# A nanobody against the helix-and-loop face of an Mrr-like domain

The surface covered by this nanobody combined loops with parts of the neighboring helices, mixing hydrophobic side chains, exposed backbone and charged groups. It belonged to a restriction system protein with an Mrr-like N-terminal domain, from the Bacteria candidate phyla. Every structure and binding effect described here was computed, and none was measured.

Target sequence: MQKNSTKIANFSVNDLILFCIHSIVLNSEQCSFERLVKECFTLFPDTLKFSRYPIWPDSRKLDRPLRALRSEKLIIGDSKNYFILTKTGEEKALEVAKSLRQGKLL

Starting nanobody: QVQLQESGGGSVQAGGSLRLSCVASGSVSGILYMDWYRQAPGKQRELVAGISSDGSTDYGDFVKGRFTISRDNAKNTVYLQMDSLKPEDTAVYYCAAYKEYRRFTAEAYWGHGTQVTVSS

Modelled complex:
Amino acid sequence: MQKNSTKIANFSVNDLILFCIHSIVLNSEQCSFERLVKECFTLFPDTLKFSRYPIWPDSRKLDRPLRALRSEKLIIGDSKNYFILTKTGEEKALEVAKSLRQGKLL
Amino acid sequence: QVQLQESGGGSVQAGGSLRLSCVASGSVSGILYMDWYRQAPGKQRELVAGISSDGSTDYGDFVKGRFTISRDNAKNTVYLQMDSLKPEDTAVYYCAAYKEYRRFTAEAYWGHGTQVTVSS
Repeated sequence: MQKNSTKIANFSVNDLILFCIHSIVLNSEQCSFERLVKECFTLFPDTLKFSRYPIWPDSRKLDRPLRALRSEKLIIGDSKNYFILTKTGEEKALEVAKSLRQGKLL
Repeated sequence: QVQLQESGGGSVQAGGSLRLSCVASGSVSGILYMDWYRQAPGKQRELVAGISSDGSTDYGDFVKGRFTISRDNAKNTVYLQMDSLKPEDTAVYYCAAYKEYRRFTAEAYWGHGTQVTVSS
């Protein structure tokens, strides 16, 4: 049973992707686009799945959120290289992480 | 500590061109990315263009090929060539630099901005 799917509907896609970038960076991994697709689909499959083929990630769903995060100065980089958190992005990701833990533990 | 100084702003007629410069000084090693942002009165600051230390570029959607970001590593300078200017491009243009302070995490430093005014 995927309980975090119901609670995830209360978070923006942008927040969930920022959380995934932060998860990768915390592990001292380079956040390439492909690594981010893997992380987001692993943690939040309902956010990235194809409607008709739900066991497959639809990586196109990252495009607009990544541009929004870039525009909001939460990340830098691009899909052809890798993404880096800004200090503001890290602070926001920690807030998202706290909210996700509270929703899961209760 | 990174200090950023923008220059090259001014007034121009619609259809005209301007070239902005941003010079970085101080502790410039470890700058991973430099951006141009703009802010019109009553609006949020928005991304215009960015360039990585290895030359990879990115542009805001509204740019549509009218602006070009470039860099001169020897001078620690990034440029924004703005062509086909429109009145809606009127804004204060800010330079930002992102310096790595922890692996894959960077802190932003901001310039004071330079005014661009485009008359119809």

Residues are numbered sequentially along each chain, without an antibody numbering scheme. In each round, a script introduced mutations into the working design, the best nanobody up to that point, and the variant was compared with it.

At the start, CDR3 lay along target residues Ile84 to Glu90 and reached across to the target's Val25. CDR1 and CDR2 met the target's stretch from Ile76 to Asn81, while acidic nanobody residues paired with the target's Arg67 and Arg70.

## CDR2 and the flanks of CDR3

Round 1 combined Ser56→Gly, Tyr98→Ala and Ala106→Gly, for a large predicted loss. Ser56 had hydrogen bonded to target Asp78 and Asn81, Tyr98 had rested against target Ile76 and Thr86, and Ala106 had made backbone hydrogen bonds with target Leu85 and Lys87. The variant could not be placed reliably. Trimmed side chains and a more flexible backbone may both have contributed.

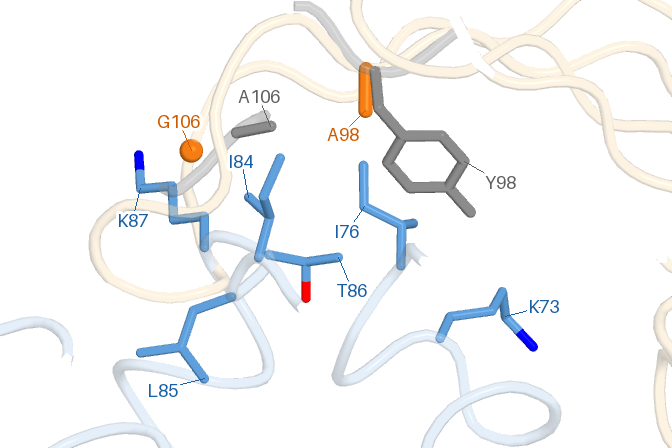
Ala106→Gly and Tyr98→Ala overlaid on the earlier pose, with old side chains in gray, new ones in orange, and target residues including Ile76, Leu85 and Thr86 in blue. Here and below, any dashes link polar atoms that lie close in one sampled model; a bond that most other predictions lack is treated as absent in the text.

In round 2, Asp54→Glu with Ser56→Trp gave a better predicted binder. Trp56 traded serine's hydrogen bonds for contact with target Lys80 and Asn81, plausibly because its broad ring could lie against their side chains. Glu54 only grazed target Asn81 and Tyr82. The pair became part of the working design.

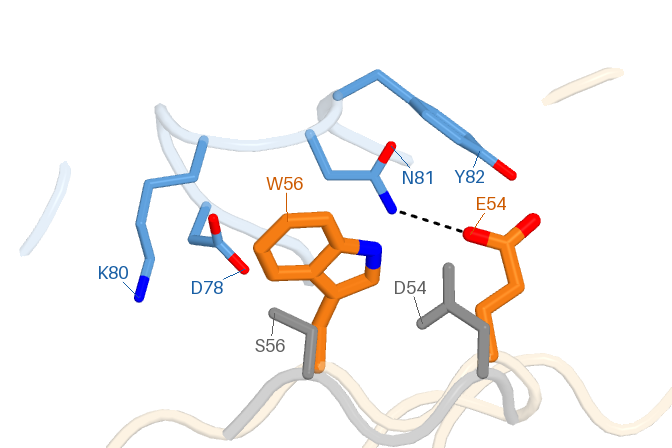
Ser56→Trp and Asp54→Glu beside target Asp78, Lys80, Asn81 and Tyr82.

## The tip of CDR3

Round 3 tried Trp56→Asn and Phe104→Tyr, and predicted binding was essentially unchanged. Asn56 merely brushed target Asp78 and Asn81. Tyr104 kept phenylalanine's place among target Val25, Ser28, Glu29, Gln30 and Tyr82, along with its backbone hydrogen bond to target Leu85. The mutations may have been individually neutral or may have offset each other, and neither was kept.

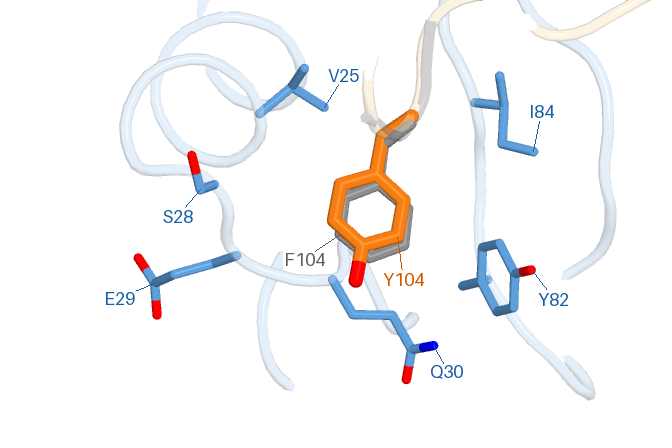
Phe104→Tyr among target Val25, Ser28, Glu29, Gln30 and Tyr82.

Asp35→Tyr, Arg103→Pro and Phe104→Tyr were computed to be favorable together in round 4. Position 35 gave up a salt bridge with target Arg70, instead touching target Ile76 and hydrogen bonding to the backbone of target Gly77. Nanobody Leu47 also lost contact with that arginine. Pro103 settled against target Ser28, which Arg103 had only skimmed, and may have stiffened the loop. Tyr104 preserved the existing contacts. All three were carried forward, their separate contributions unknown.

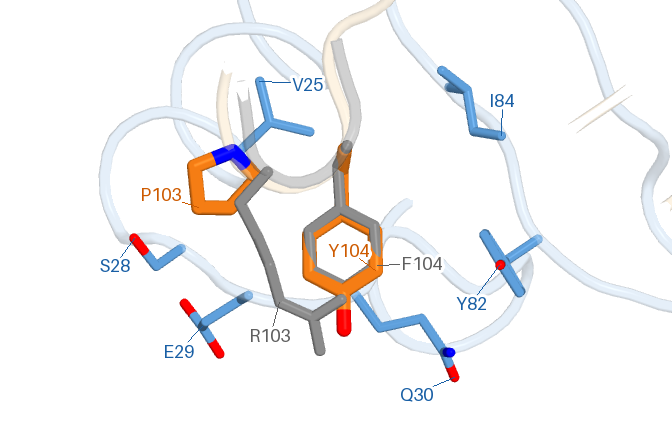
Phe104→Tyr and Arg103→Pro near target Val25, Ser28 and Tyr82.

After Tyr104→Val and Glu107→Trp in round 5, the nanobody was expected to be a much weaker binder. No dependable pose emerged. Valine was probably too short to span the site that the ring had occupied, while tryptophan removed a negative charge beside target Lys87.

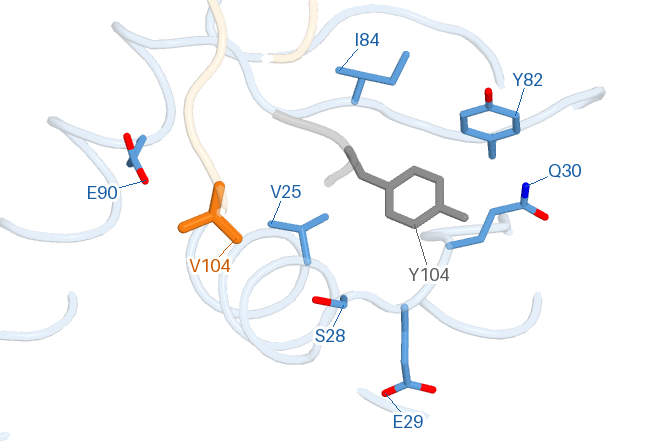
Tyr104→Val overlaid on the earlier pose, near target Val25, Glu29 and Tyr82.

Round 6, Arg102→His with Thr105→Phe, produced a poorer predicted binder. Phe105 extended threonine's contact with target Leu85 to target Val25 and Glu90. However, the shorter, mostly neutral histidine lost arginine's salt bridge to that glutamate and found no stable partner, and Pro103 left target Ser28. These losses apparently outweighed the added contact.

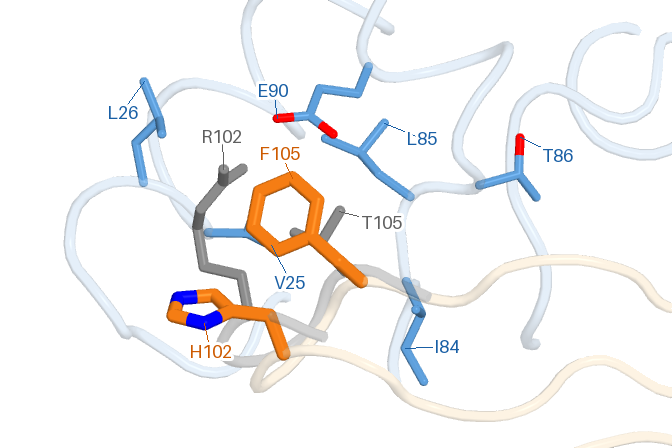
Thr105→Phe and Arg102→His near target Val25, Leu85 and Glu90.

## CDR1 and its neighbors

Tyr33→Phe and Tyr101→Arg brought a predicted loss in round 7. Without the hydroxyl, position 33 still met target Ile76 and Ile84 but no longer target Gly77, which Trp56 now touched. Arg101 stayed against target Lys87 and turned a hydrogen bond with target Glu90 into a salt bridge. Elsewhere, Leu32 parted from target Ile84 and Pro103 from target Ser28, suggesting a looser fit despite the new charge pair.

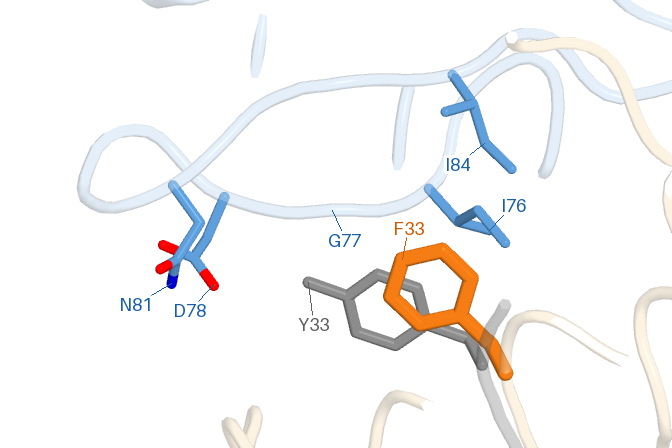
Tyr33→Phe beside target Ile76, Gly77 and Ile84.

Round 8 paired Tyr35→Glu with Trp56→Thr and was computed to be unfavorable. Glu35 lost the hydrogen bond to target Gly77 and hardly reached target Ile76. Thr56 made only glancing contact with target Asp78 and Asn81, whereas tryptophan had leaned on target Lys80 and Asn81 and hydrogen bonded to the latter. Giving up both rings probably left too little contact on this side.

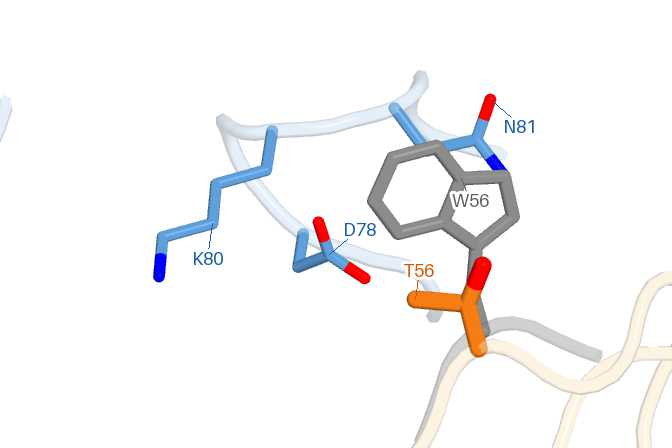
Trp56→Thr beside target Asp78, Lys80 and Asn81.

## Along the length of CDR3

In round 9, Tyr98→Arg and Tyr101→Lys made a far poorer predicted binder. It had no trustworthy pose. Flexible, positively charged chains had replaced the rings lying on target Ile76, Thr86 and Lys87, and may have suited neither the hydrophobic isoleucine nor the nearby target lysines.

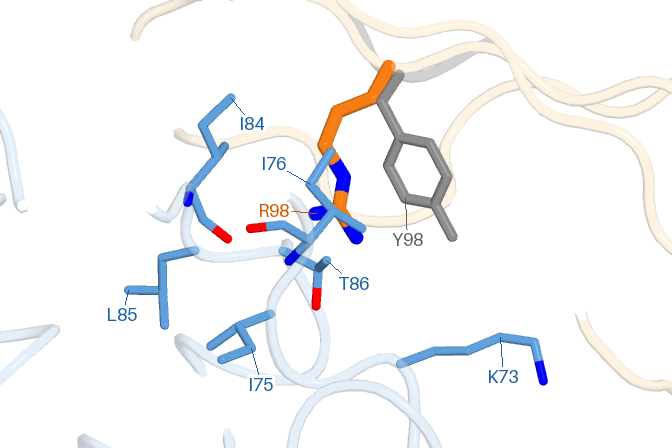
Tyr98→Arg overlaid on the earlier pose, near target Lys73, Ile76 and Thr86.

Glu54→Tyr, Tyr98→Lys and Thr105→Tyr followed in round 10, with a large predicted loss. Glu54 had been marginal to the interface, Thr105 had touched target Leu85, and Tyr98 had covered target Ile76 and Thr86. The variant's position was too uncertain to read new contacts from, although loss of the ring at 98 was again a suspect.

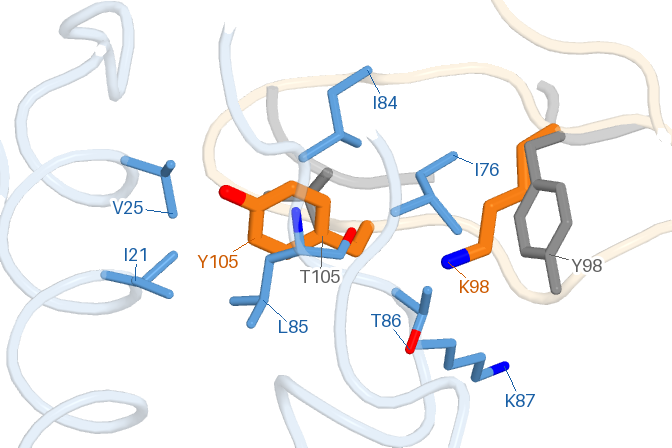
Thr105→Tyr and Tyr98→Lys overlaid on the earlier pose, near target Val25, Ile76, Leu85 and Thr86.

With Pro103→Ser and Thr105→Tyr, round 11 showed no clear predicted gain or loss. Ser103 held the contact with target Ser28, and Tyr105 spread from target Leu85 to target His22, Val25 and Glu90. The extra contact brought no net benefit, so the working design stayed as it was. Still, tyrosine could fit at 105, making it a less likely cause of the previous result.

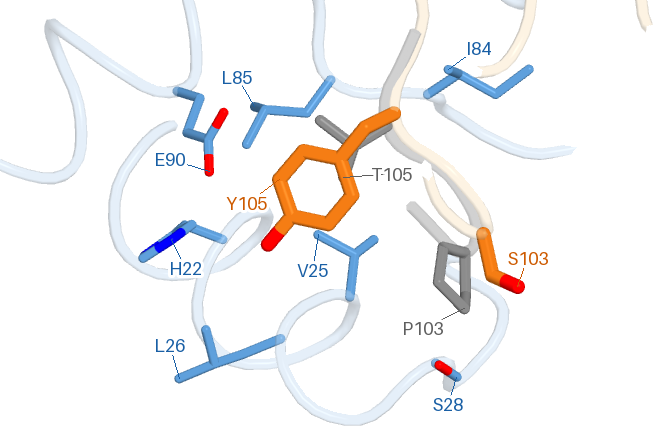
Thr105→Tyr and Pro103→Ser near target His22, Val25, Ser28, Leu85 and Glu90.

Round 12 introduced Trp56→Gln and Tyr98→Asn, computed to be strongly unfavorable. The modelling did not settle on an arrangement. Both mutations put amides in place of rings, but an amide at 56 had been tolerated in round 3. Suspicion therefore fell more on Asn98, a small, polar cover for target Ile76.

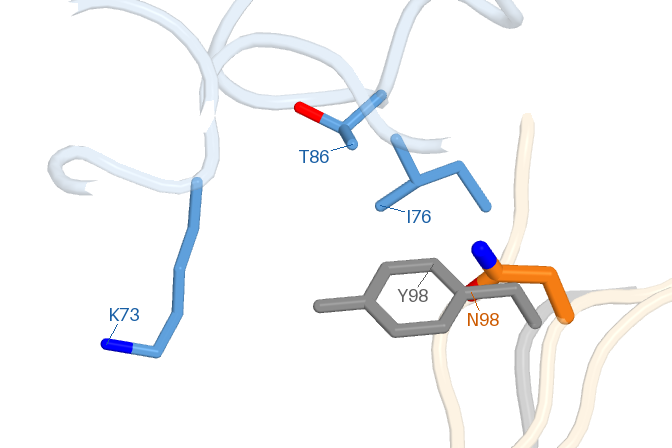
Tyr98→Asn overlaid on the earlier pose, near target Lys73, Ile76 and Thr86.

The round 13 variant, carrying Tyr98→Arg and Tyr104→Asn, was expected to be a far weaker binder. It could not be positioned with confidence either. It lacked both the ring on target Ile76 and the ring between target Val25 and Tyr82, and either absence might have been enough.

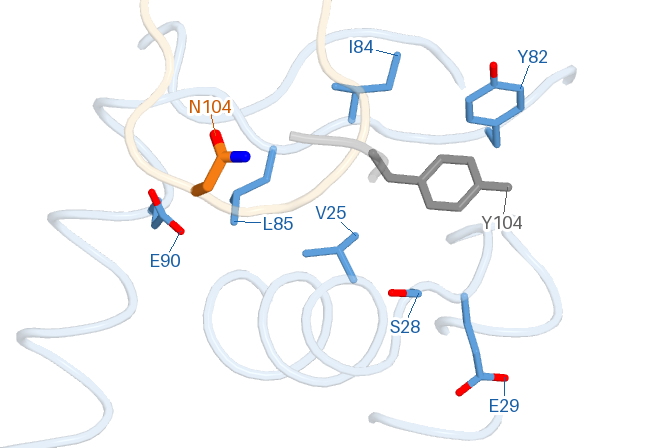
Tyr104→Asn overlaid on the earlier pose, near target Val25, Ser28 and Tyr82.

## Across the three loops

Round 14 combined Tyr35→Phe, Ser52→Arg and Tyr101→Arg, and the predicted loss was large. Phe35 kept target Ile76 but had no hydroxyl for target Gly77. Arg101 formed a salt bridge with target Glu90 while leaving target Lys87. Arg52 pressed against target Asn81, perhaps displacing Trp56, which lost that contact and hydrogen bonded to target Asp78. Leu32 also left target Ile84, and Asp58 lost its salt bridge with target Arg70. The disturbance thus spread well beyond the mutated sites.

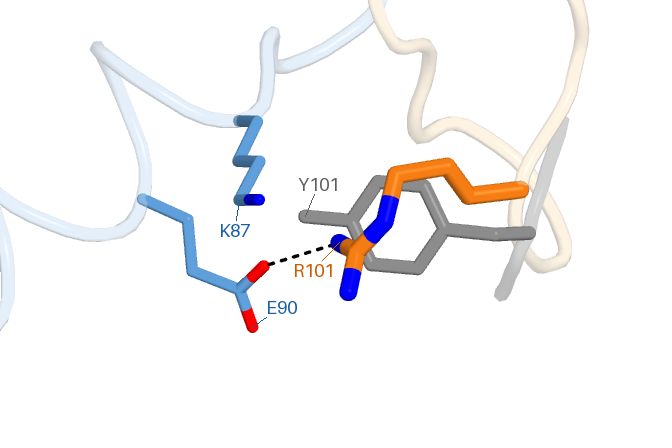
Tyr101→Arg beside target Lys87 and Glu90.

Tyr35→Ser and Asp58→Asn yielded a predicted gain in round 15. Ser35 made no lasting contact, while Asn58 exchanged the salt bridge with target Arg70 for a hydrogen bond to the backbone of target Gly77, Tyr35's former partner. Glu54 now lay against target Tyr82 and hydrogen bonded to it, and the backbone of framework Arg45 bonded to target Lys73. The smaller serine may have let the nanobody reseat itself, with asparagine's amide taking over as hydrogen bond donor. Both mutations joined the working design.

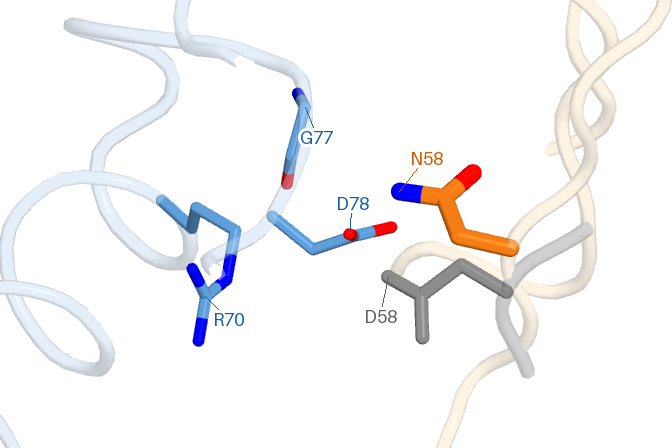
Asp58→Asn near target Arg70, Gly77 and Asp78.

In round 16, Tyr33→Phe with Tyr104→Gln gave a much poorer predicted binder. No reliable complex was obtained. Tyr33 had rested on target Ile76, a contact that phenylalanine had preserved in round 7. The likelier cause was glutamine, which offered no flat aromatic face to target Val25 and Tyr82.

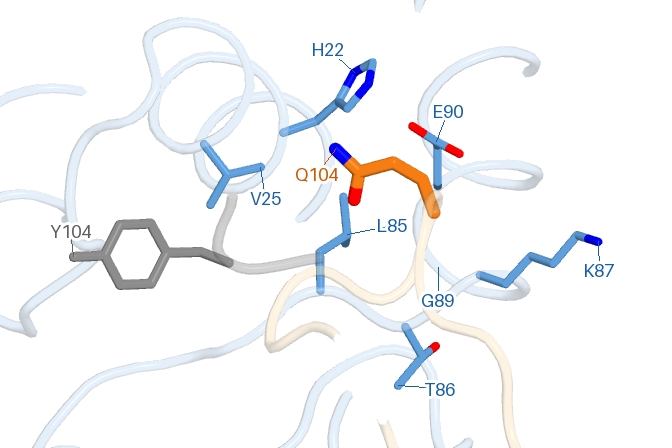
Tyr104→Gln overlaid on the earlier pose, near target Val25, Leu85 and Glu90.

Trp56→Asp, Thr105→Ser and Glu107→His were computed to be highly unfavorable in round 17. Asp56 hydrogen bonded to target Asn81 but gave up tryptophan's coverage of target Gly77, Asn81 and Tyr82. Ser105 lost threonine's close fit against target Leu85 and Glu90, and His107 lost the salt bridge to target Lys87. Glu54's packing against target Tyr82 and Arg45's bond to target Lys73 also disappeared, so the cost was probably shared among several sites.

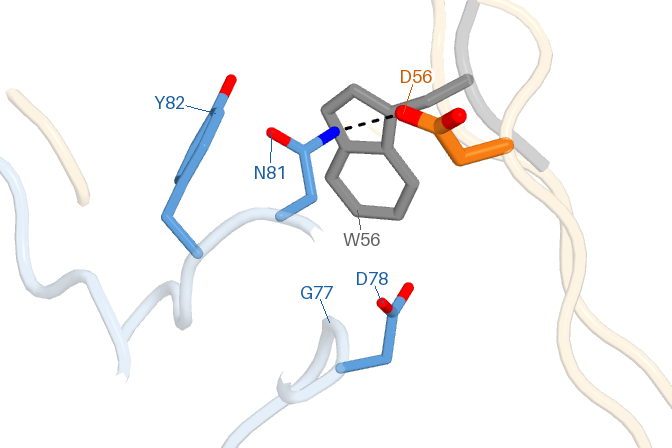
Trp56→Asp beside target Gly77, Asp78, Asn81 and Tyr82.

## What this surface wants from a binder

The best design overall came from round 15 and was a far better predicted binder than the start, with a confidently modelled interface. It carried Asp35→Ser, Asp54→Glu, Ser56→Trp, Asp58→Asn, Arg103→Pro and Phe104→Tyr.

Final nanobody: QVQLQESGGGSVQAGGSLRLSCVASGSVSGILYMSWYRQAPGKQRELVAGISSEGWTNYGDFVKGRFTISRDNAKNTVYLQMDSLKPEDTAVYYCAAYKEYRPYTAEAYWGHGTQVTVSS

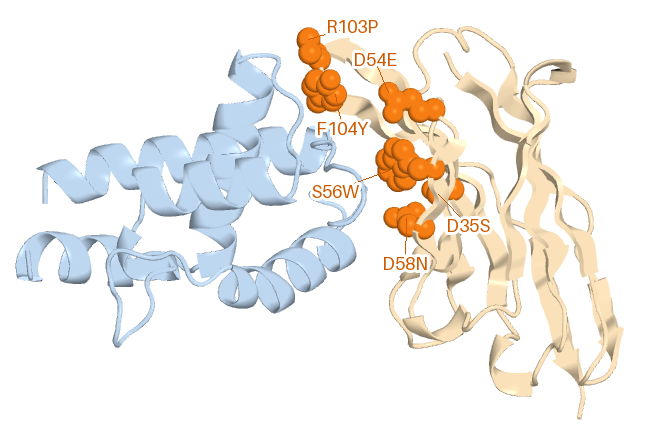
The whole final complex, with the target in pale blue, the nanobody in pale orange and side chains that differ from the start as orange spheres.

The predictions favored aromatic anchors in CDR3: Tyr98 over target Ile76 and Thr86, and tyrosine or phenylalanine at 104 between target Val25 and Tyr82. Every variant lacking either ring lost its reliable pose, although each also carried other mutations. The backbone of nanobody residues 104 and 106 bonded to target Leu85 and Lys87 in the best design, as it had at the start.

Around those anchors, the predictions favored Tyr101 and Arg102 facing target Glu90, Glu107 facing target Lys87, and Tyr33 on target Ile76. Position 103 accepted proline or serine, and 105 had room for a ring without clear benefit. In CDR2, the favored combination was Glu54 at target Tyr82, a broad Trp56 over target Asn81, and Asn58 bonding to the backbone of target Gly77, accompanied by a small Ser35 in CDR1. Salt bridges to target Arg70 appeared dispensable.

On this computed evidence, the changes to avoid were non-aromatic residues at 98 or 104, a positive charge in place of Tyr101, and loss of the charges at 102 and 107.